# Fitting a minibinder to a PD(D/E)XK endonuclease domain

The surface this binder covers is a stretch of strands and loops, bordered by a helix, on a PD(D/E)XK endonuclease domain-containing protein. Much of it is hydrophobic, with charged side chains around the edges. The 66-residue minibinder lays its first helix across it, while its third helix touches one side. Nothing here is measured: every structure and outcome is a prediction.

Target sequence: MEIAKPEVDSQGYDVIAEENGVVRHIQLKAAKVGATTPSQKIHVGLASKPSGCVVWVYFDETTLRLGPFLFFGSAPGDPLPSIEKLKIAKHTKANAEGRKTERPAIRIVTKGDFETYGTIDELYHALFVRA

Starting binder: DERVAYALAYVFALIQFFLAVRGEPSERVRELVRELAEQALEKLGDAVSEELRRRVRRRVDEILAR

Structure prediction before any mutation:
Amino acid sequence: MEIAKPEVDSQGYDVIAEENGVVRHIQLKAAKVGATTPSQKIHVGLASKPSGCVVWVYFDETTLRLGPFLFFGSAPGDPLPSIEKLKIAKHTKANAEGRKTERPAIRIVTKGDFETYGTIDELYHALFVRA
Amino acid sequence: DERVAYALAYVFALIQFFLAVRGEPSERVRELVRELAEQALEKLGDAVSEELRRRVRRRVDEILAR
């Protein structure tokens, strides 16, 4: 597995990895075990990346273990699933009229849109092993 | 500290991606994994206690021993 790390933003990491002839652009998100966060924000540009996907990993601060791993993506080599019908994120600050305006480049993917894997080996298979 | 927890989550995720391969990692891969962990600890600096540094290093050793 070869990995290149692009610049990190405050909401997660973008990871570019290649394995078995599959290039994945992974938006890596994290939560602590027990967190109740219901969704993740993604940039629409992920749809144009090679086999773009989101991996949302839970982290146990006590054991330093990862899992479960939530995955939003297509089969290896295929682009991100359609995001056209997903909810558009809104700015956190209201405008002068007291309304929060839309962030049209940002979509909300709910937890129910993710597939859940218990192990890193299951996630690896979903990322890189063609059927 | 929430920031420390998230930074560690990302480092361990990267480590596990390096190691989520078909078989035993080479010594070069093991060396890179240890370096990645040390760089993360150095970047976090004084935000990480010495106890937490030891726990991180121990967890890395456990991962590499699989």

Each candidate is made from, and compared with, the working design, meaning the best so far. All substitutions are in the binder.

## 1. Candidate A9W

Q: Is A9W predicted to bind better than the working design, worse, or the same?

A: Far worse. Binder Ala9, in the first helix, rests against target Phe59. With tryptophan there, no reliable complex emerges. A methyl group fits where surfaces meet closely, and the bulky indole probably has no room.

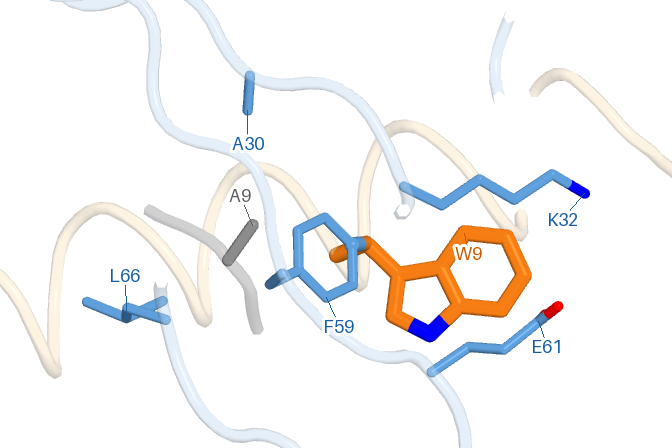
A9W near target Ala30, Phe59 and Leu66, with the old side chain gray, the new one orange and target residues blue. These views use one predicted model apiece and draw its polar contacts as dashes; the discussion ignores those that don't recur across predictions.

## 2. Candidate A9L, R59E

Q: Do A9L and R59E reduce the binder's predicted affinity?

A: Yes, sharply. Binder Arg59, in the third helix, touches target Leu64 and Arg65, so glutamate could in principle turn repulsion into attraction. Yet the binder finds no convincing placement. Leucine may crowd target Phe59, though the two effects cannot be separated.

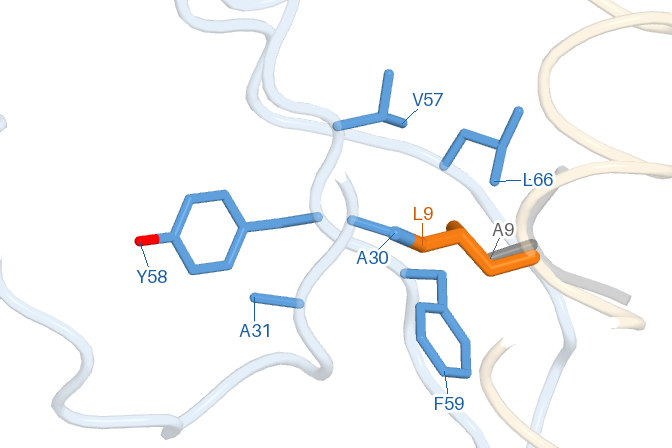
A9L near target Ala30, Val57, Phe59 and Leu66.

## 3. Candidate A7Q, A20R

Q: True or false: A7Q with A20R would cost the binder some binding.

A: False; it is predicted to gain. Binder Ala20 touches target Tyr124, and arginine keeps that contact while forming a salt bridge with target Asp121. Binder Gln7 grazes target Tyr13, where alanine had no steady partner. Elsewhere, binder Tyr6 gains target Ala30 and binder Ala13 loses target Leu28. The salt bridge is a plausible cause, but is not tested alone. Both substitutions carry forward.

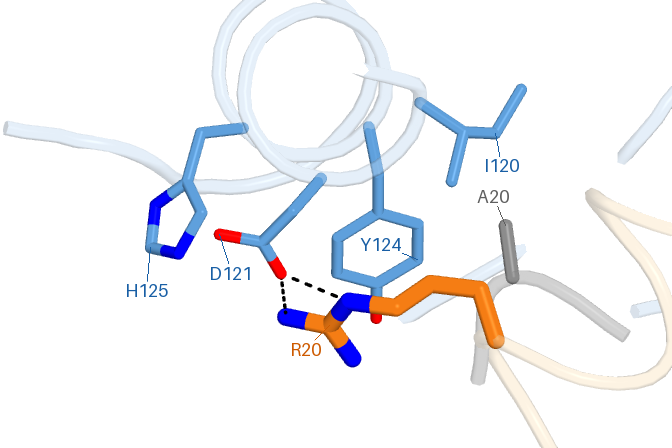
A20R beside target Asp121 and Tyr124.

## 4. Candidate F17L

Q: What's the likely effect of F17L?

A: Likely a gain in binding. Binder Phe17, in the first helix, touches target Met1, Ile120, Leu123, Tyr124 and Leu127. Leucine keeps only Ile120 and Leu127, so added contact cannot explain the gain. A smaller hydrophobic side chain may simply settle more comfortably against the target helix. F17L joins the working design.

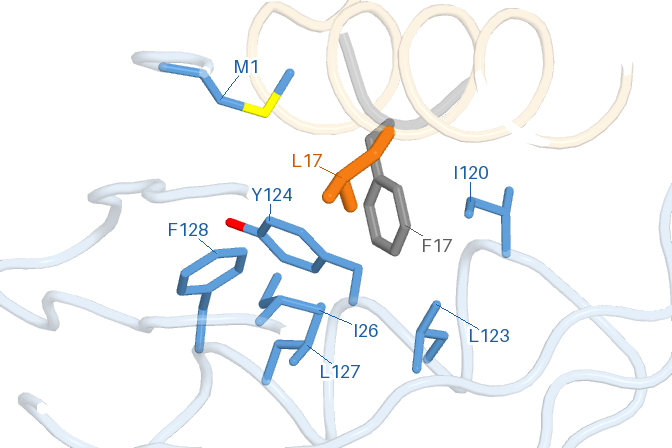
F17L among target Ile120, Leu123, Tyr124 and Leu127.

## 5. Candidate Y6M, F12Y

Q: With Y6M and F12Y, is predicted binding better, worse, or the same?

A: Much worse. In the first helix, binder Tyr6 lies against target Ala30, and binder Phe12 against target Phe59, Leu64 and Leu66. The candidate has no dependable bound position. Burying a hydroxyl in that hydrophobic patch could be costly, as could losing the ring at position 6.

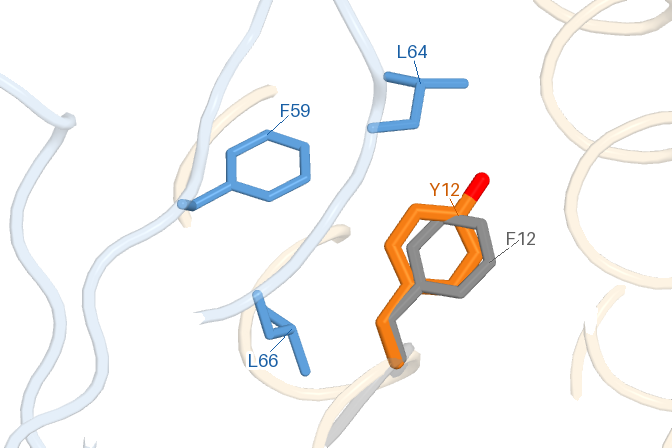
F12Y beside target Phe59, Leu64 and Leu66.

## 6. Candidate A9I

Q: Does A9I lower the expected affinity?

A: Yes, greatly. The contact of binder Ala9 with target Phe59 gives way to an uncertain complex. Isoleucine is hydrophobic but branches close to the backbone, which suggests that the obstacle here is space.

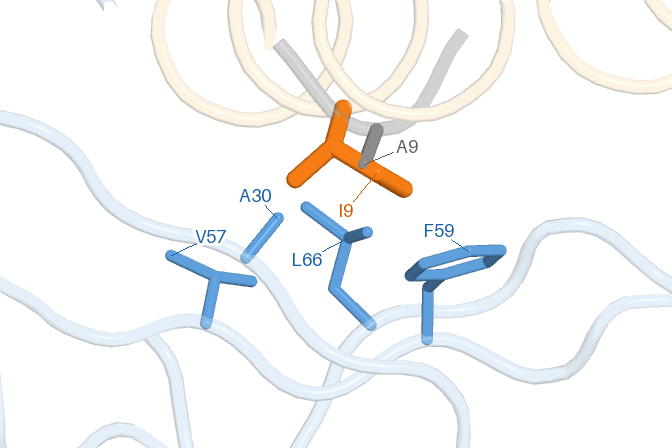
A9I near target Ala30, Val57 and Phe59.

## 7. Candidate V21I, E31R, R59Q

Q: True or false: V21I, E31R and R59Q together would weaken binding.

A: False; modelled binding improves. Binder Ile21 keeps valine's contacts with target Glu19 and Tyr124 and also reaches Phe128. Binder Gln59 preserves the packing and backbone hydrogen bond with target Leu64, while removing a positive charge beside target Arg65. Binder position 31, in the second helix, has no steady contact either way. Added packing and reduced repulsion may both help, though neither is isolated. All three substitutions are kept.

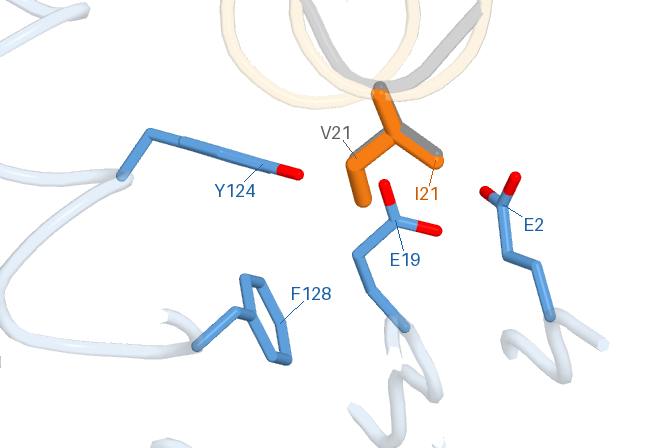
V21I beside target Glu19, Tyr124 and Phe128.

## 8. Candidate F12L, Q16Y, R66Q

Q: What should we expect from F12L, Q16Y and R66Q?

A: A large predicted loss. Binder Phe12 touches target Phe59 and Leu66, and binder Gln16 touches target Leu66 and Ile120. Replacing the binder's terminal Arg66 might ease repulsion from target Arg65, but no trustworthy complex forms. Reshaping two neighbours on the binding face may spoil the fit.

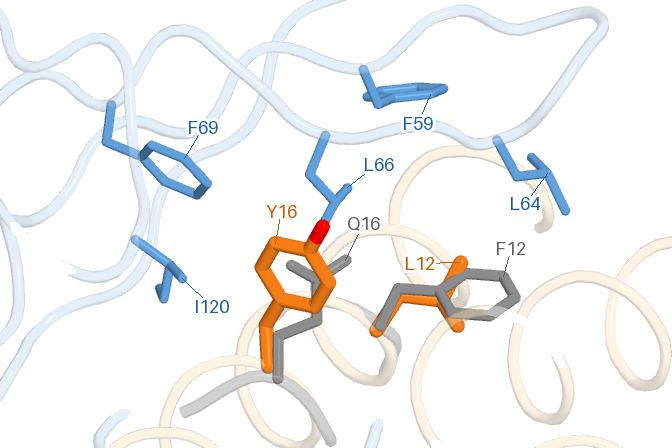
Q16Y and F12L near target Phe59, Leu66 and Ile120.

## 9. Candidate Q16Y

Q: Is Q16Y alone computed to bind better, worse, or the same?

A: Far worse. Tyrosine touches target Leu66 and Ile120, as glutamine does. However, binder Leu17 loses target Leu127, and binder Gln59 loses its hydrogen bond to the backbone of target Leu64. The rigid ring may nudge the binder out of position, which could also account for the previous candidate.

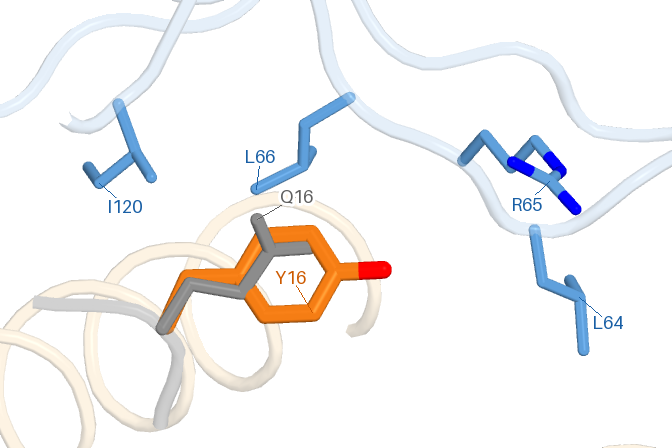
Q16Y beside target Leu64, Leu66 and Ile120.

## 10. Candidate A9I, L14A, Q16E

Q: Do A9I, L14A and Q16E reduce predicted affinity?

A: Yes, severely, and the bound arrangement becomes uncertain. Alanine shortens binder Leu14, which covers target Tyr13 and Val15, while glutamate brings a charge toward target Leu66 and Ile120. Either could hurt, but A9I, facing target Phe59, already causes a large predicted loss by itself.

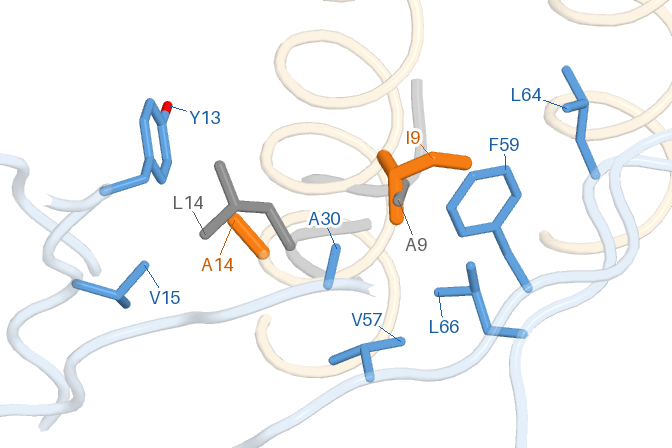
A9I and L14A near target Tyr13, Val15 and Phe59.

## 11. Candidate F12Y, R20M, E62L

Q: True or false: F12Y, R20M and E62L would cost some binding.

A: True; the predicted loss is large, with no credible complex. Methionine cannot make binder Arg20's salt bridge to target Asp121, and tyrosine again brings a hydroxyl toward target Phe59 and Leu66. Binder Glu62, in the third helix, only brushes target Arg65. Each substitution's share is unknown.

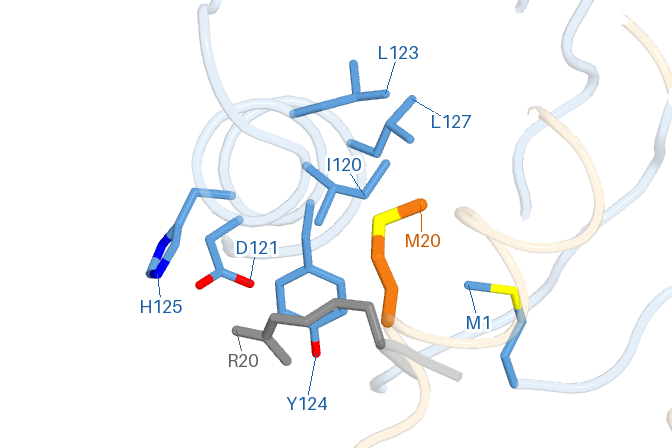
R20M beside target Asp121 and Tyr124.

## 12. Candidate F18W, L36I

Q: What's the likely effect of F18W with L36I?

A: Likely a loss in binding. Binder Phe18 has no steady partner in the working design, whereas tryptophan reaches target Met1. Binder position 36, in the second helix, makes no lasting contact as either residue. Meanwhile, binder Gln16 loses target Leu66 and binder Gln59 loses its hydrogen bond to target Leu64, perhaps outweighing the new contact.

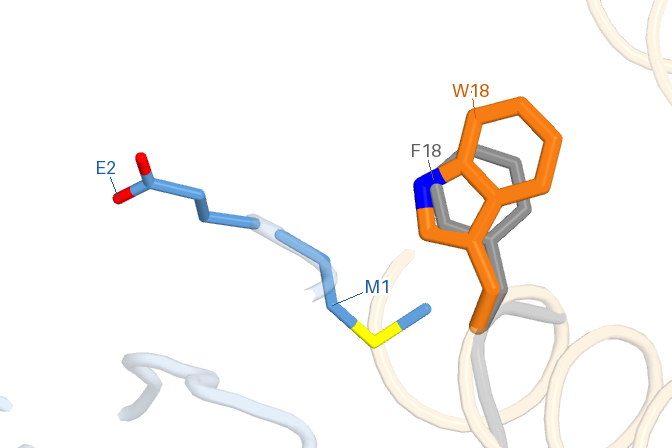
F18W near target Met1 and Glu2.

## 13. Candidate A9I, D61E

Q: Do A9I and D61E leave predicted binding better, worse, or the same?

A: Much worse, with no reliable placement. Binder Asp61, in the third helix, has no steady target contact, and glutamate keeps its charge. The result resembles A9I alone, so crowding near target Phe59 is the likeliest explanation.

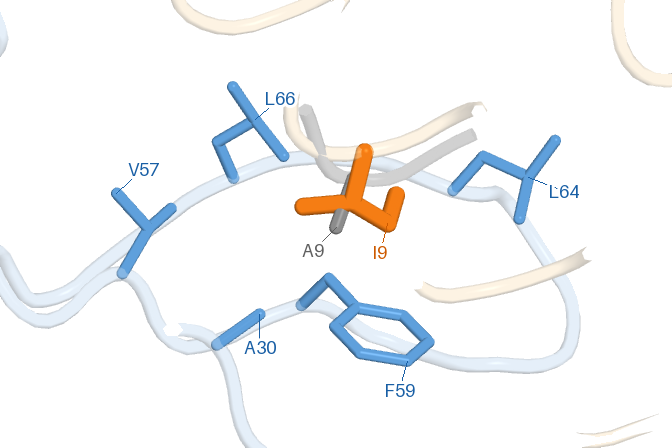
A9I near target Val57, Phe59 and Leu66.

## 14. Candidate L8M, R20N

Q: Do L8M and R20N lower the computed affinity?

A: Yes, steeply, leaving the complex poorly defined. Binder Leu8 rests on target Phe59, where flexible methionine may fit less snugly. Asparagine is short and neutral, so it cannot reproduce binder Arg20's salt bridge with target Asp121. This fits a role for arginine without isolating it.

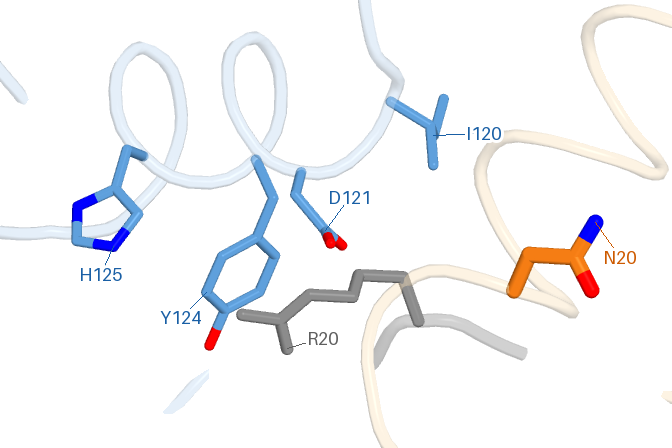
R20N beside target Asp121 and Tyr124.

## 15. Candidate A5S, Y10L, F18L

Q: True or false: A5S, Y10L and F18L would weaken binding.

A: True, by prediction. Binder Ser5 keeps alanine's contacts with target Lys32 and Glu61, adding a hydrogen bond to the latter, and binder Leu18 reaches target Met1. Binder Leu10 retains tyrosine's contacts with target Gly12, Tyr13, Leu28 and Ala30, but loses Lys29.

Binder Tyr6 and Gln7 gain contacts with the loop region around target Gln11 and Gly12, while binder Ala13 and Leu17 lose target Leu28 and Leu127, respectively. The helix may be trading hydrophobic packing for weaker peripheral contacts, though no single substitution can be blamed.

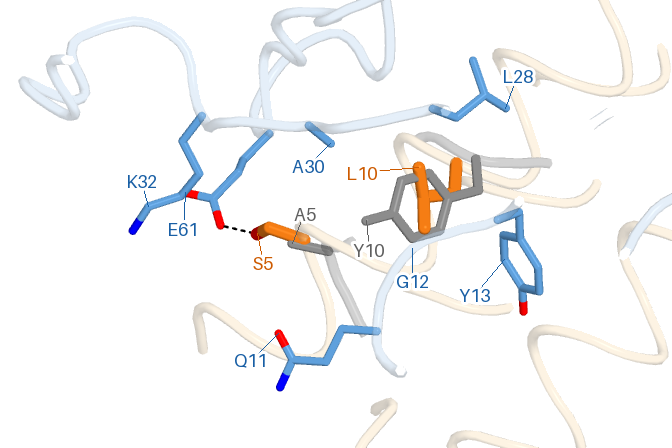
Y10L and A5S near target Tyr13, Leu28, Lys32 and Glu61.

## 16. Candidate F18W

Q: What is F18W likely to do alone?

A: Likely reduce binding. Tryptophan again reaches target Met1, and binder Glu2 gains a salt bridge with target Lys32. These contacts do not explain the decline, but the outcome shows that F18W does not need L36I to produce one.

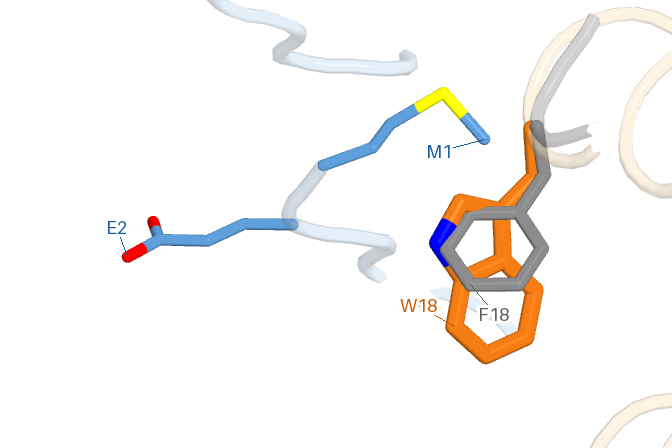
F18W beside target Met1 and Glu2.

## 17. Candidate A9T

Q: Is A9T predicted to bind better, worse, or the same?

A: Far worse. Threonine keeps alanine's contact with target Phe59 and adds Ala30 and Val57, but binder Ala13 loses target Leu28. Even this modest enlargement may prop the helix away from the strands, in keeping with the bulkier replacements. Burying a hydroxyl could add to the cost.

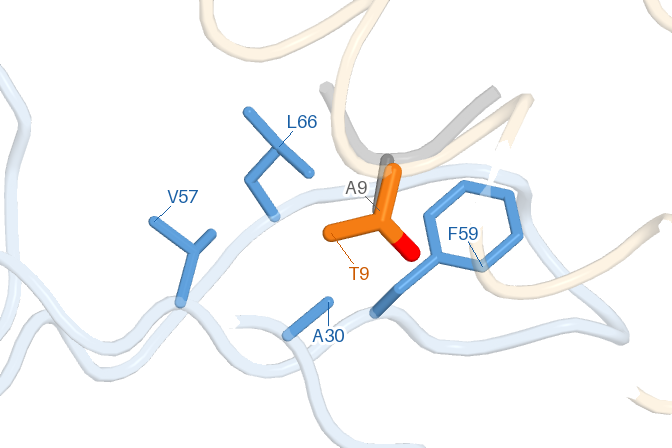
A9T among target Ala30, Val57 and Phe59.

## 18. Candidate E2D, L14W

Q: Do E2D and L14W reduce predicted affinity?

A: No, they leave it about as is. Binder Asp2 forms a salt bridge with target Lys32, which glutamate only grazes. Binder Trp14 keeps leucine's contact with target Val15 and exchanges Tyr13 for Met1 and Ile3. This edge seems to have room for a large ring, but the working design stays unchanged.

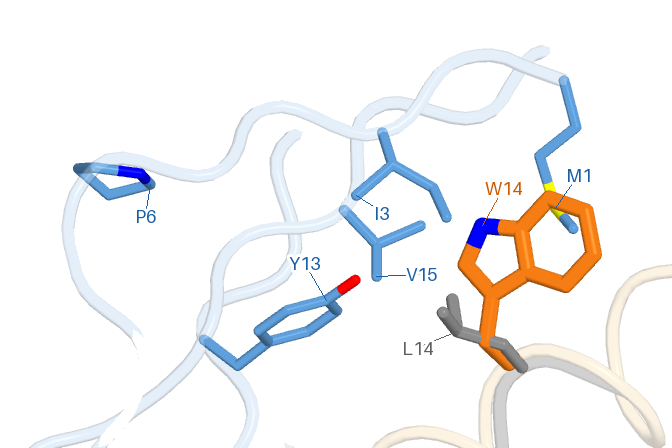
L14W near target Met1, Ile3, Tyr13 and Val15.

## What this target wants

The best design carries A7Q, F17L, A20R, V21I, E31R and R59Q. It is predicted to bind far better than the starting binder, with a confidently modelled interface.

Final binder: DERVAYQLAYVFALIQLFLRIRGEPSERVRRLVRELAEQALEKLGDAVSEELRRRVRRQVDEILAR

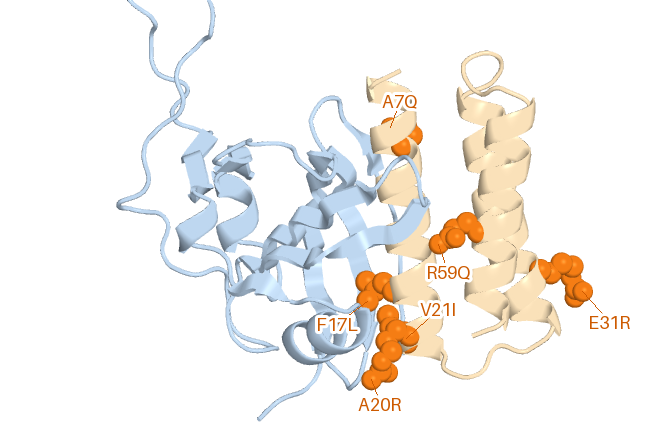
The final complex, with the target pale blue, the binder pale orange and side chains that differ from the start as orange spheres.

The predictions favor a first helix lying close against the target's strands. The clearest preference is alanine at binder position 9, facing target Phe59. Around it, binder Leu8 and Phe12 also meet Phe59, Tyr10 spreads over target Tyr13 and Leu28, and Leu14 covers target Val15. These hydrophobic side chains are sensible to retain, although none is tested alone and position 14 appears to tolerate tryptophan.

Toward the target helix, the predictions favor glutamine over tyrosine at binder position 16 and leucine over phenylalanine at 17. With less certainty, they support arginine at 20 for target Asp121 and isoleucine at 21 for target Phe128. In the third helix, binder Arg55 hydrogen-bonds to the backbone of target Glu61 and Thr62, and neutral Gln59 holds target Leu64 without repelling target Arg65.

They argue against enlarging binder Ala9, against tyrosine at 16 and tryptophan at 18, and more tentatively against replacing Phe12 or Arg20. On this surface, a close fit appears to matter more than extra contacts.